# A helical minibinder against a cyclophilin-like domain

A methionine on a strand of the target, a cyclophilin-like domain-containing protein from Micrococcales, lay at the heart of the site, among tyrosines from a 63-residue minibinder. Every structure and binding outcome here was computed rather than measured.

Target sequence: MTTNSSEATRIVLEIEGVEVTAHLDGSATSASLLAWLPLTLPFRDMGGQEKLADLGDALSLDGAPSRSDARSRTIGYYSPARSLVLYYEYVGAFAGIVPLGSFDDVEPVRDLADGTHVTLRLATHSTSAFAKGPHHDNS

Starting binder: SPKAIDEAIKRLHAKVKNKEKITEKDLEEALKQLEKEYEEYGDLSESQYEYYKLYLINMALHQ

This is the structural model for those sequences.
């Protein structure tokens, strides 16, 4: 049977007070990112196709594909540069792209200005009323 | 606003989307544009320059 690391996890991308619902898959790579949440990073545009932030450290590549494409609304990890990536256009299959999950609304990501900080955090169990709801107790 | 190197990258991605190989000449032209962006226009930091360079090389060699 698969462990908790194989289950999808709901997270939030918080962009200047706007919350974008997102999900991380159950991969080891995603689990290593989850262990760092909440995480606040400045993002910048690259290529007119993606917003990226430097992570500072490597995520796990255990079981990761050697290459992948990325469609719009994909959350990815680009292993050669150790960057977290929010794709808003299709990117063809290249070595080093590790898909981690997806986000629900492309426009707040497409509209990010360079240098804008985005906070990635676990979603709360409650969906009511909280603009910045209680965080998950496991930090 | 888009940088000229971003337009070069979009052209390479269009080739991949169309199932075309990125040739050695394609890579050389993109790297020339990157050098120009960094040295002449001065609108990239050293870390941005190195990110773009790694990205271009990886995209061309591991397609």
């Amino acid at each position: 049977m698969t462990t908790n690391s194989s289950e999808a996890t709901r997270i939030v991308l918080e962009i200047e007070g706007v919350e974008v619902t997102a999900h991380l898959d159950g991969s080891a790579t995603s689990a290593s990112l989850l262990a760092w949440l909440p995480l606040t990073l400045p993002f910048r545009d690259m290529g007119g196709q993606e917003k990226l932030a430097d992570l500072g450290d490597a995520l796990s590549l255990d079981g990761a594909p050697s290459r992948s494409d990325a469609r719009s609304r994909t959350i990815g990890y680009y292993s050669p540069a150790r960057s977290l990536v929010l794709y808003y256009e299709y990117v063809g299959a290249f070595a080093g792209i590790v898909p981690l999950g997806s986000f629900d609304d492309v426009e707040p990501v497409r509209d990010l200005a360079d240098g804008t900080h985005v906070t990635l955090r676990l979603a709360t169990h409650s969906t009511s009323a909280f603009a910045k709801g209680p965080h998950h107790d496991n930090s | 606003s888009p940088k000229a190197i971003d337009e070069a990258i979009k052209r390479l991605h269009a080739k991949v989307k169309n199932k075309e190989k990125i040739t050695e000449k394609d890579l050389e032209e993109a790297l020339k544009q990157l050098e120009k962006e960094y040295e002449e226009y001065g609108d990239l930091s050293e870390s941005q320059y190195e990110y773009y360079k790694l990205y271009l090389i990886n995209m061309a060699l591991h397609q």

Binder helix 3 covered that methionine, Met46, while helix 1 ran past the target's Gly47–Gly48 loop. Each step edited the running best, initially the starting binder.

## Helix 3 and the glycine loop

Step 1 changed valine 16 to threonine and asparagine 58 to leucine. The predicted effect on binding was detrimental, and both edits were dropped. Val16 had only grazed target Gly92, whereas Asn58 on helix 3 had hydrogen-bonded to target Tyr78 and the Ala95 backbone. A leucine side chain cannot form those bonds, but the variant could not be placed reliably, and neither edit was isolated.

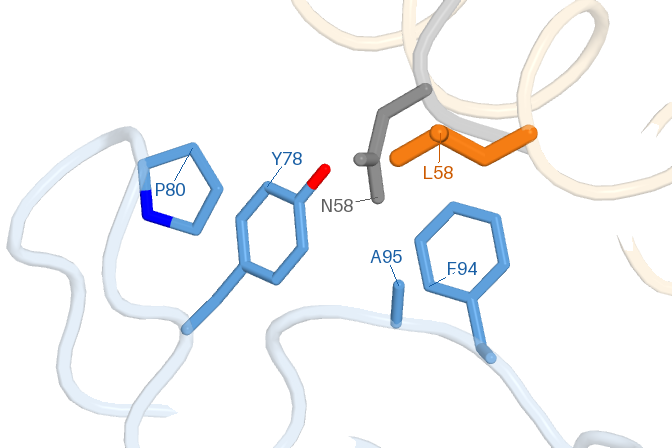
Asparagine 58 to leucine near target Tyr78 and Ala95, with the old side chain gray, the new one orange and target residues blue. Dashes in these pictures mark polar contacts in a single prediction; the text counts only contacts that most of the models share.

Step 2 changed lysine 3 to methionine, lysine 10 to threonine and asparagine 58 to lysine. This variant was predicted to be a far weaker binder and was discarded. Lys3 had brushed target Asp114, and Lys10 had rested on target Gly48. Replacing Asn58 may again have cost its hydrogen bonds, though no dependable arrangement emerged to show it.

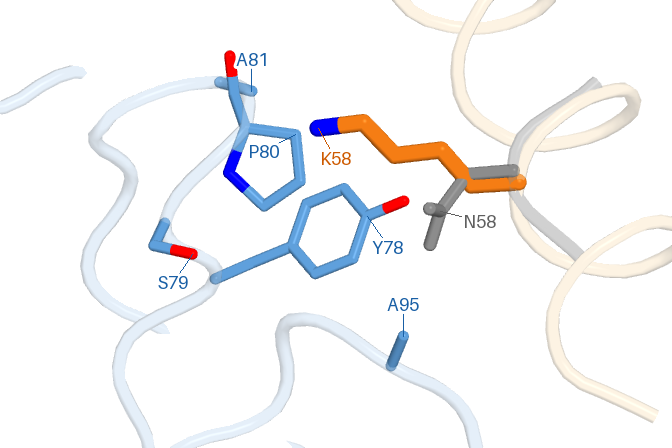
Asparagine 58 to lysine, overlaid on the earlier pose, near target Tyr78, Pro80 and Ala95.

In step 3, when lysine 10 to arginine was introduced alone, predicted binding was greatly weakened. The edit preserved the positive charge beside target Gly48, yet the binder's placement became uncertain, leaving no contacts to explain the loss. Lysine stayed.

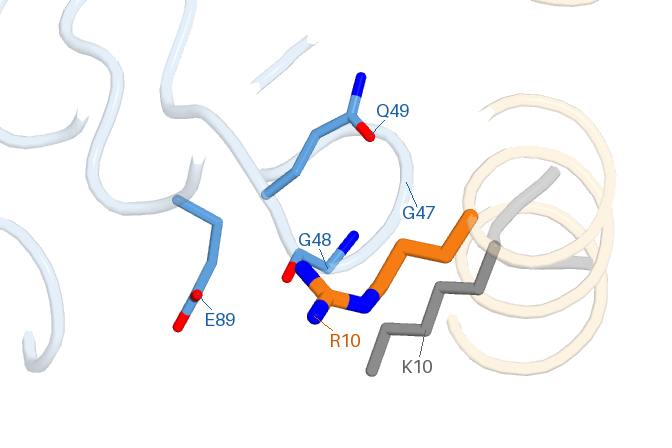
Lysine 10 to arginine, overlaid on the earlier pose, near target Gly47, Gly48 and Gln49.

Step 4 combined proline 2 to lysine, lysine 10 to arginine and glutamate 37 to alanine. As modelled, the set likely favored complex formation, and it became the running best. Where Pro2 had made no lasting contact, Lys2 formed a salt bridge with target Asp45 and a hydrogen bond to its backbone. Arg10 only skimmed the glycine loop, and position 37 on helix 2 stayed off the interface. Lys2 was thus a plausible, though unisolated, source of the gain.

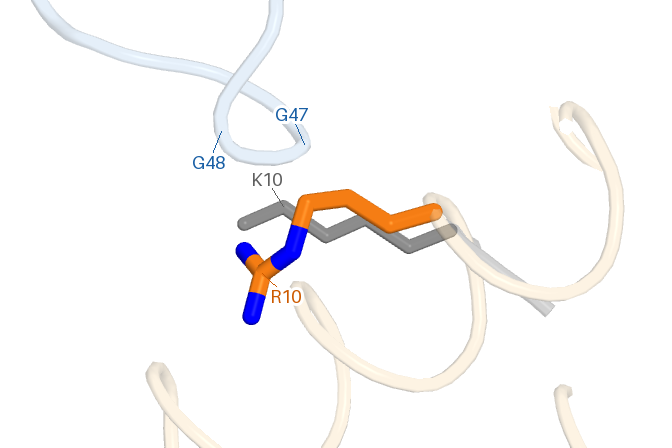
Lysine 10 to arginine beside target Gly47 and Gly48.

## The central strands and their rim

Step 5 changed lysine 2 to arginine, aspartate 6 to leucine and tyrosine 51 to valine. Put simply, the binder was expected to stick far less tightly, and the edits were dropped. Asp6 had hydrogen-bonded to the target's Gly47 backbone. Tyr51 had lain against target Met46, Leu52 and Ala81 and hydrogen-bonded to Ser83. Leucine and valine lack those polar groups, but the complex was too uncertain to apportion the loss.

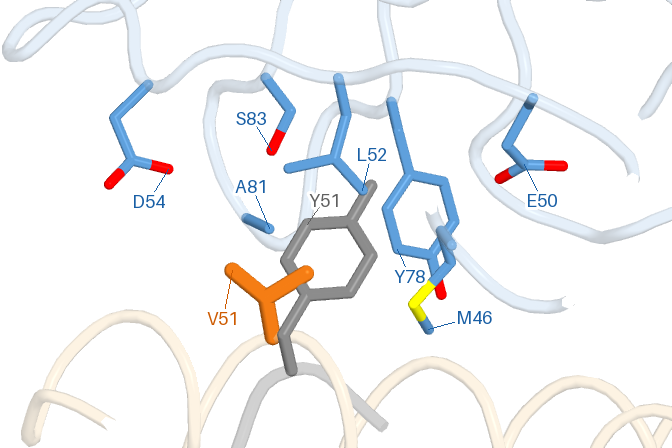
Tyrosine 51 to valine among target Met46, Leu52, Ala81 and Ser83.

In step 6, the computed effect of histidine 13 to arginine was strongly detrimental, so histidine stayed. Arg13 on helix 1 kept the hydrogen bond to target Gln49 and the contact with Val91, and added a salt bridge to Glu50. Binder Tyr51 no longer packed against target Ser83, but the contacts hardly explained so large a loss.

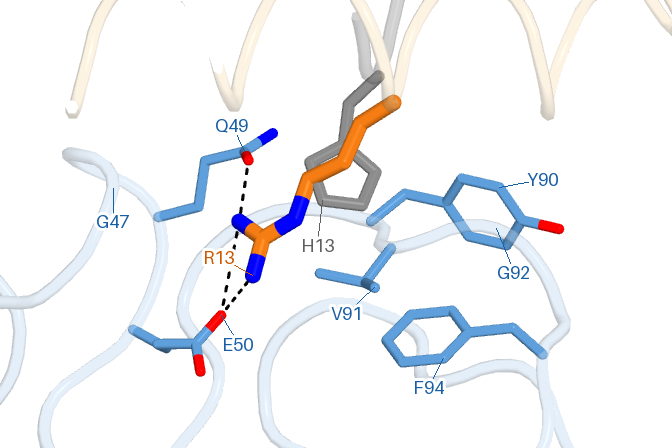
Histidine 13 to arginine near target Gln49, Glu50 and Val91.

Step 7 changed histidine 13 to valine and tyrosine 51 to histidine. The variant was modelled as a weaker binder and set aside. Val13 gave up the hydrogen bond to target Gln49. His51 still bonded to target Ser83 but no longer reached Met46. Binder Tyr55 also lost contact with target Tyr78, and binder His62 its bond to target Arg67, suggesting that the smaller side chains seated the binder less well.

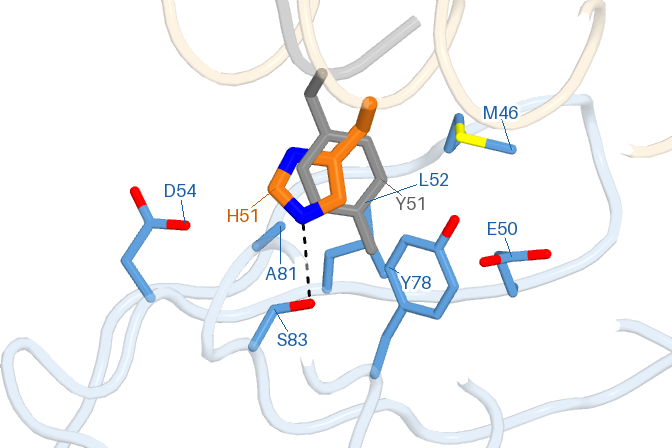
Tyrosine 51 to histidine among target Met46, Leu52, Ala81 and Ser83.

In step 8, when lysine 17 to arginine was introduced, predicted binding improved, and the edit was carried forward. Lys17 on helix 1 had made no persistent contact, while the longer arginine just reached target Tyr90. Its flat guanidinium group can associate with aromatic rings, although so light a touch offered only a partial explanation.

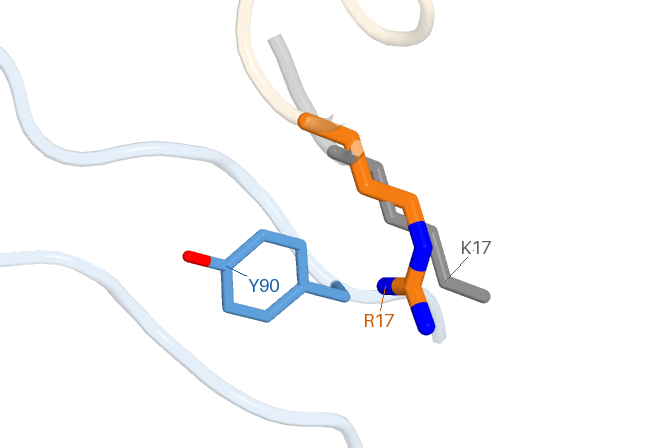
Lysine 17 to arginine beside target Tyr90.

In step 9, valine 16 to isoleucine likely left modelled complex formation about the same. The side chain's contact moved from target Gly92 to Phe94, and binder His13 regained a hydrogen bond to target Gln49. One nonpolar contact seemed to have been traded for another, and valine stayed.

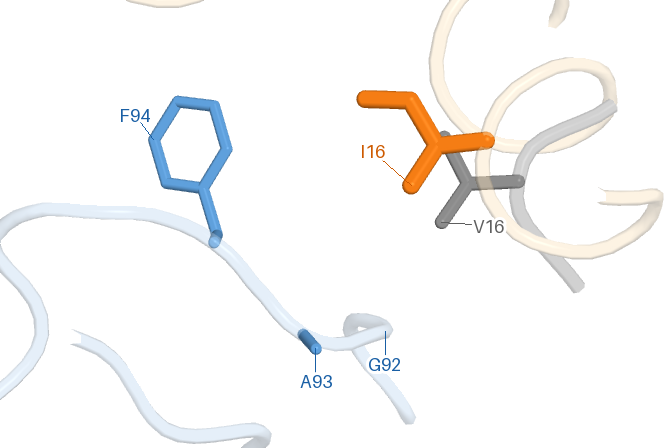
Valine 16 to isoleucine near target Gly92 and Phe94.

Step 10 changed arginine 10 to serine and tyrosine 55 to methionine. In plain terms, the binder was predicted to hold much less tightly, and neither edit was kept. Arg10 had merely grazed target Gly47, but Tyr55 had packed against target Met46 and Tyr78 and hydrogen-bonded to Gln49. Losing its ring and hydroxyl seemed the likelier cause, though the variant gave no trustworthy structure.

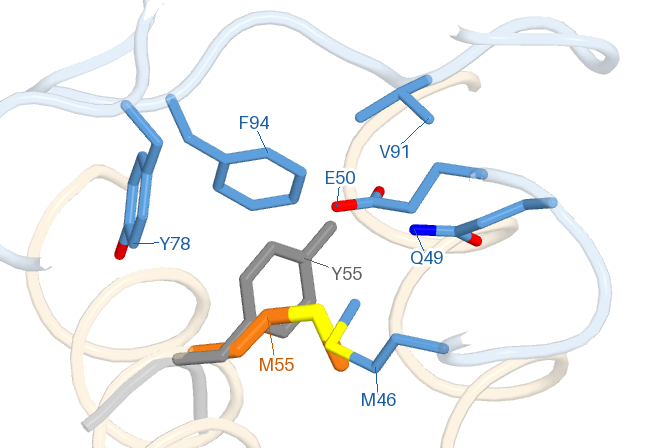
Tyrosine 55 to methionine, overlaid on the earlier pose, near target Met46, Gln49 and Tyr78.

## Around target Glu50 and Arg44

Step 11 paired histidine 13 to arginine with serine 47 to glutamate. The predicted effect was favorable, giving a new running best. Arg13 kept the histidine's contact with target Val91 and added Phe94, a hydrogen bond to Gln49 and a salt bridge to Glu50. Glu47 on helix 3, unlike serine, lightly touched target Arg44. Binder Arg10 gained a bond to the target's Gly47 backbone, while binder Asn58 lost its hydrogen bonds. Given step 6, the value of Arg13 apparently depended on its company, which now included Glu47 and Arg17.

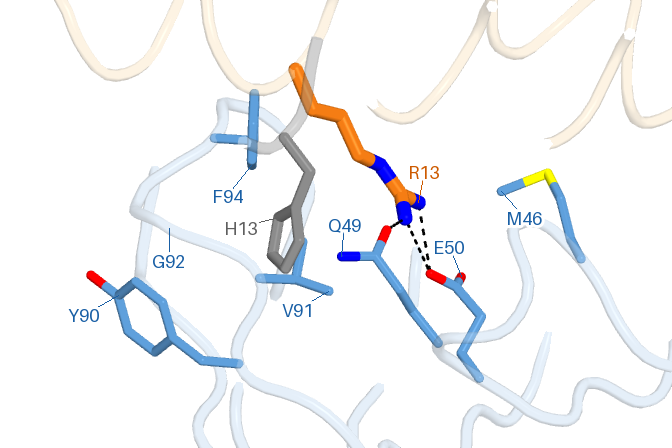
Histidine 13 to arginine near target Gln49, Glu50, Val91 and Phe94.

Step 12 changed arginine 17 to glutamate, tyrosine 52 to serine and histidine 62 to tyrosine. The variant was computed to be a much weaker binder and was dropped. Glu17 lost touch with target Tyr90 and Gly92, Ser52 scarcely reached target Met46, and Tyr62 lacked the backbone hydrogen bond to target Arg67. The Arg13 salt bridge also disappeared. Uncovering the methionine may have contributed, and new contacts from binder Tyr51 and Tyr55 did not compensate.

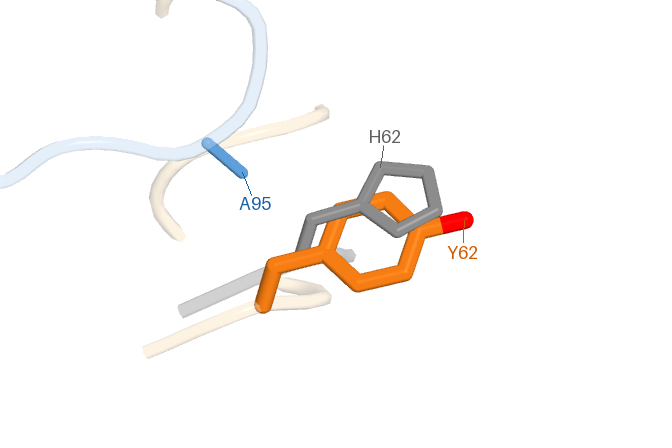
Histidine 62 to tyrosine beside target Ala95.

In step 13, when valine 16 to isoleucine and tyrosine 51 to threonine were introduced, predicted binding fell sharply, and both were discarded. Position 16 stayed against target Phe94. Thr51 kept target Leu52 and hydrogen-bonded to Arg44, but lost Met46, Ala81 and Ser83. Since Ile16 alone had been neutral earlier, the missing aromatic ring was the more probable cause.

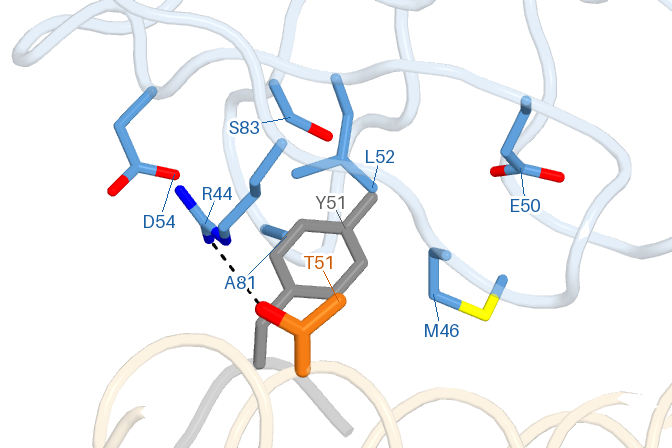
Tyrosine 51 to threonine near target Arg44, Met46 and Leu52.

In step 14, glutamate 47 to leucine likely disfavored complex formation, by a large computed margin. Leucine settled on target Ala81 instead of approaching Arg44. Binder Tyr51 gained contacts, but Arg10 lost its hold on target Gly47 and Gln49, and Arg13 its salt bridge to target Glu50. The glutamate, which was retained, may have helped orient both helices.

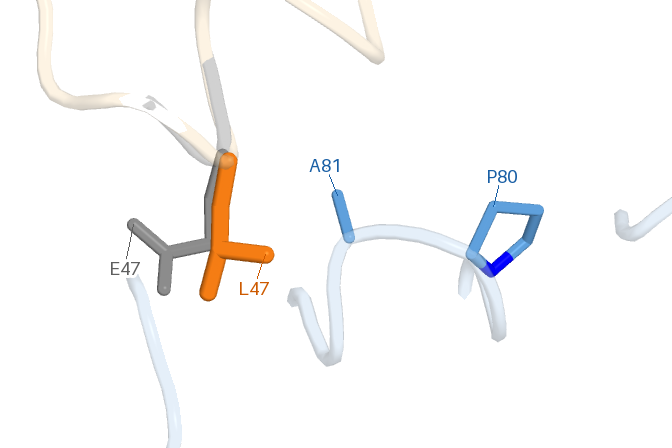
Glutamate 47 to leucine near target Pro80 and Ala81, with the old binder overlaid on the new pose.

## Chain ends and flanking contacts

Step 15 changed serine 1 to glycine. Put simply, the binder was expected to stick about as before. Neither residue engaged the target steadily from the tip of the chain, and serine stayed.

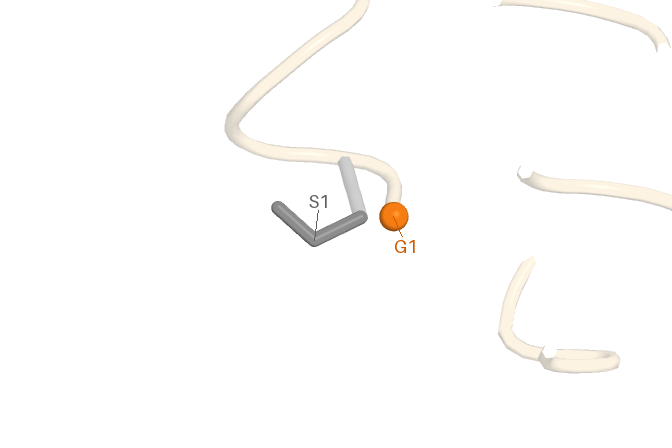
Serine 1 to glycine, with no target residue close enough to draw.

Step 16 changed leucine 61 to lysine and histidine 62 to glycine. The modelled effect on binding was severely detrimental, and the pair was dropped. Position 61 remained off the interface, and Gly62 preserved the backbone hydrogen bond to target Arg67, so the contacts did not explain the result. A flexible glycine might have loosened the end of helix 3.

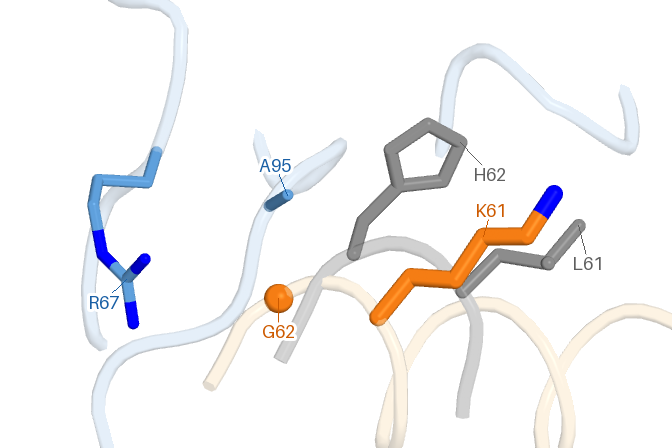
Leucine 61 to lysine and histidine 62 to glycine, with target Arg67 and Ala95.

Step 17 changed serine 45 to aspartate and leucine 54 to isoleucine. This variant was predicted to be a stronger binder and became the running best. In the loop before helix 3, where serine had made no steady contact, binder Asp45 formed a salt bridge with target Arg44. Ile54 touched target Pro80 as well as Ala81. Binder Arg17 and Glu47 gained hydrogen bonds to the backbones of target Val91 and Asp54, respectively, while Tyr51 lost its bond to target Ser83. Charge pairing and closer packing could both have helped.

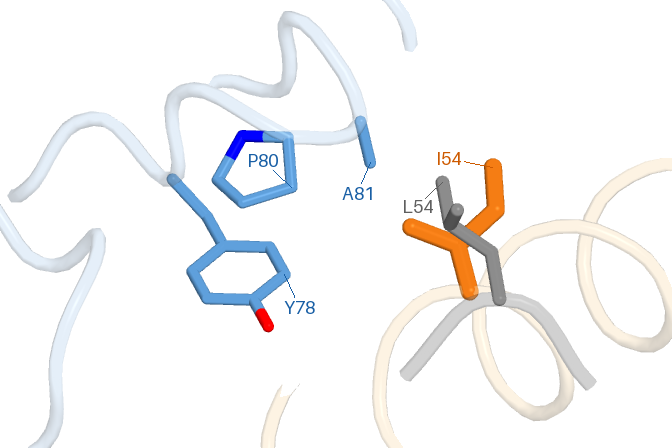
Leucine 54 to isoleucine near target Tyr78, Pro80 and Ala81.

In step 18, when lysine 2 to serine and arginine 17 to lysine were introduced, computed binding was greatly weakened, and neither was kept. Ser2 lost the salt bridge to target Asp45. Lys17 still lay on target Tyr90 but lost Gly92 and the Val91 backbone bond. Both ends of helix 1 thus appeared less well anchored, consistent with steps 4 and 8.

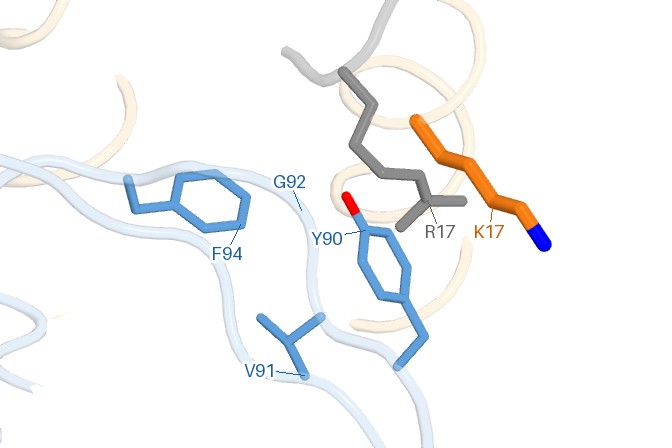
Arginine 17 to lysine near target Tyr90, Val91 and Gly92.

In step 19, aspartate 6 to glutamate was predicted to strongly disfavor complex formation, and aspartate stayed. Asp6 had nestled against target Gly47 and bonded to its backbone, despite the like charge of nearby target Asp45. The variant had no reliable placement, but an extra methylene may have been too long for that close fit.

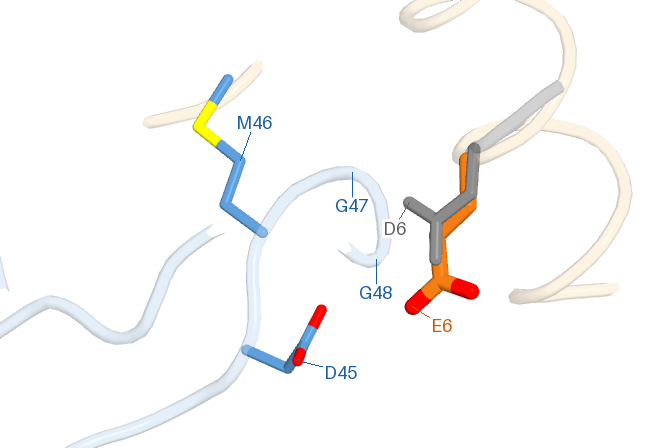
Aspartate 6 to glutamate near target Asp45, Gly47 and Gly48.

## The whole interface

The overall best was the design from step 17, predicted to bind far better than the start. It carried Lys2, Arg10, Arg13, Arg17, Ala37, Asp45, Glu47 and Ile54.

Final binder: SKKAIDEAIRRLRAKVRNKEKITEKDLEEALKQLEKAYEEYGDLDEEQYEYYKIYLINMALHQ

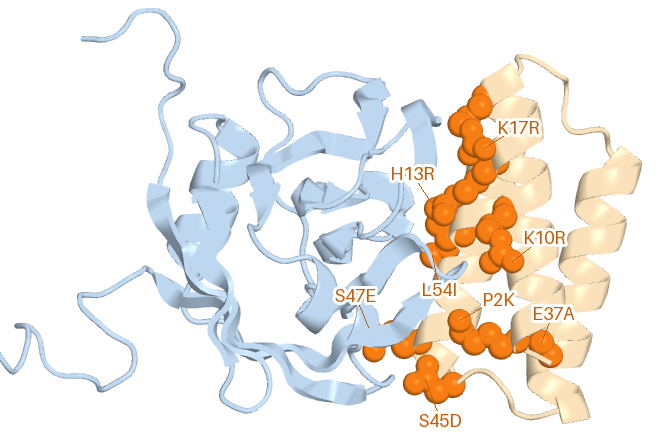
The final complex, with the target pale blue, the binder pale orange and side chains that differ from the start as orange spheres.

The predictions favored an aromatic center, with binder Tyr51, Tyr52 and Tyr55 around target Met46. Nonpolar side chains flanked it: Ile54 against target Pro80 and Ala81, and Val16 and Met59 against target Phe94.

Around that center they favored complementary charges, with Lys2 facing target Asp45 and acidic residues at binder positions 45 and 47 facing target Arg44. Arginine suited position 17 beside target Tyr90, and the short aspartate suited position 6 against target Gly47. Arg10 and Arg13 were favored only alongside other edits.

The predictions disfavored variants that shrank the central tyrosines, replaced Asp6 or Asn58, made position 47 hydrophobic or altered the chain end around His62, although many of those edits were tried only in combination.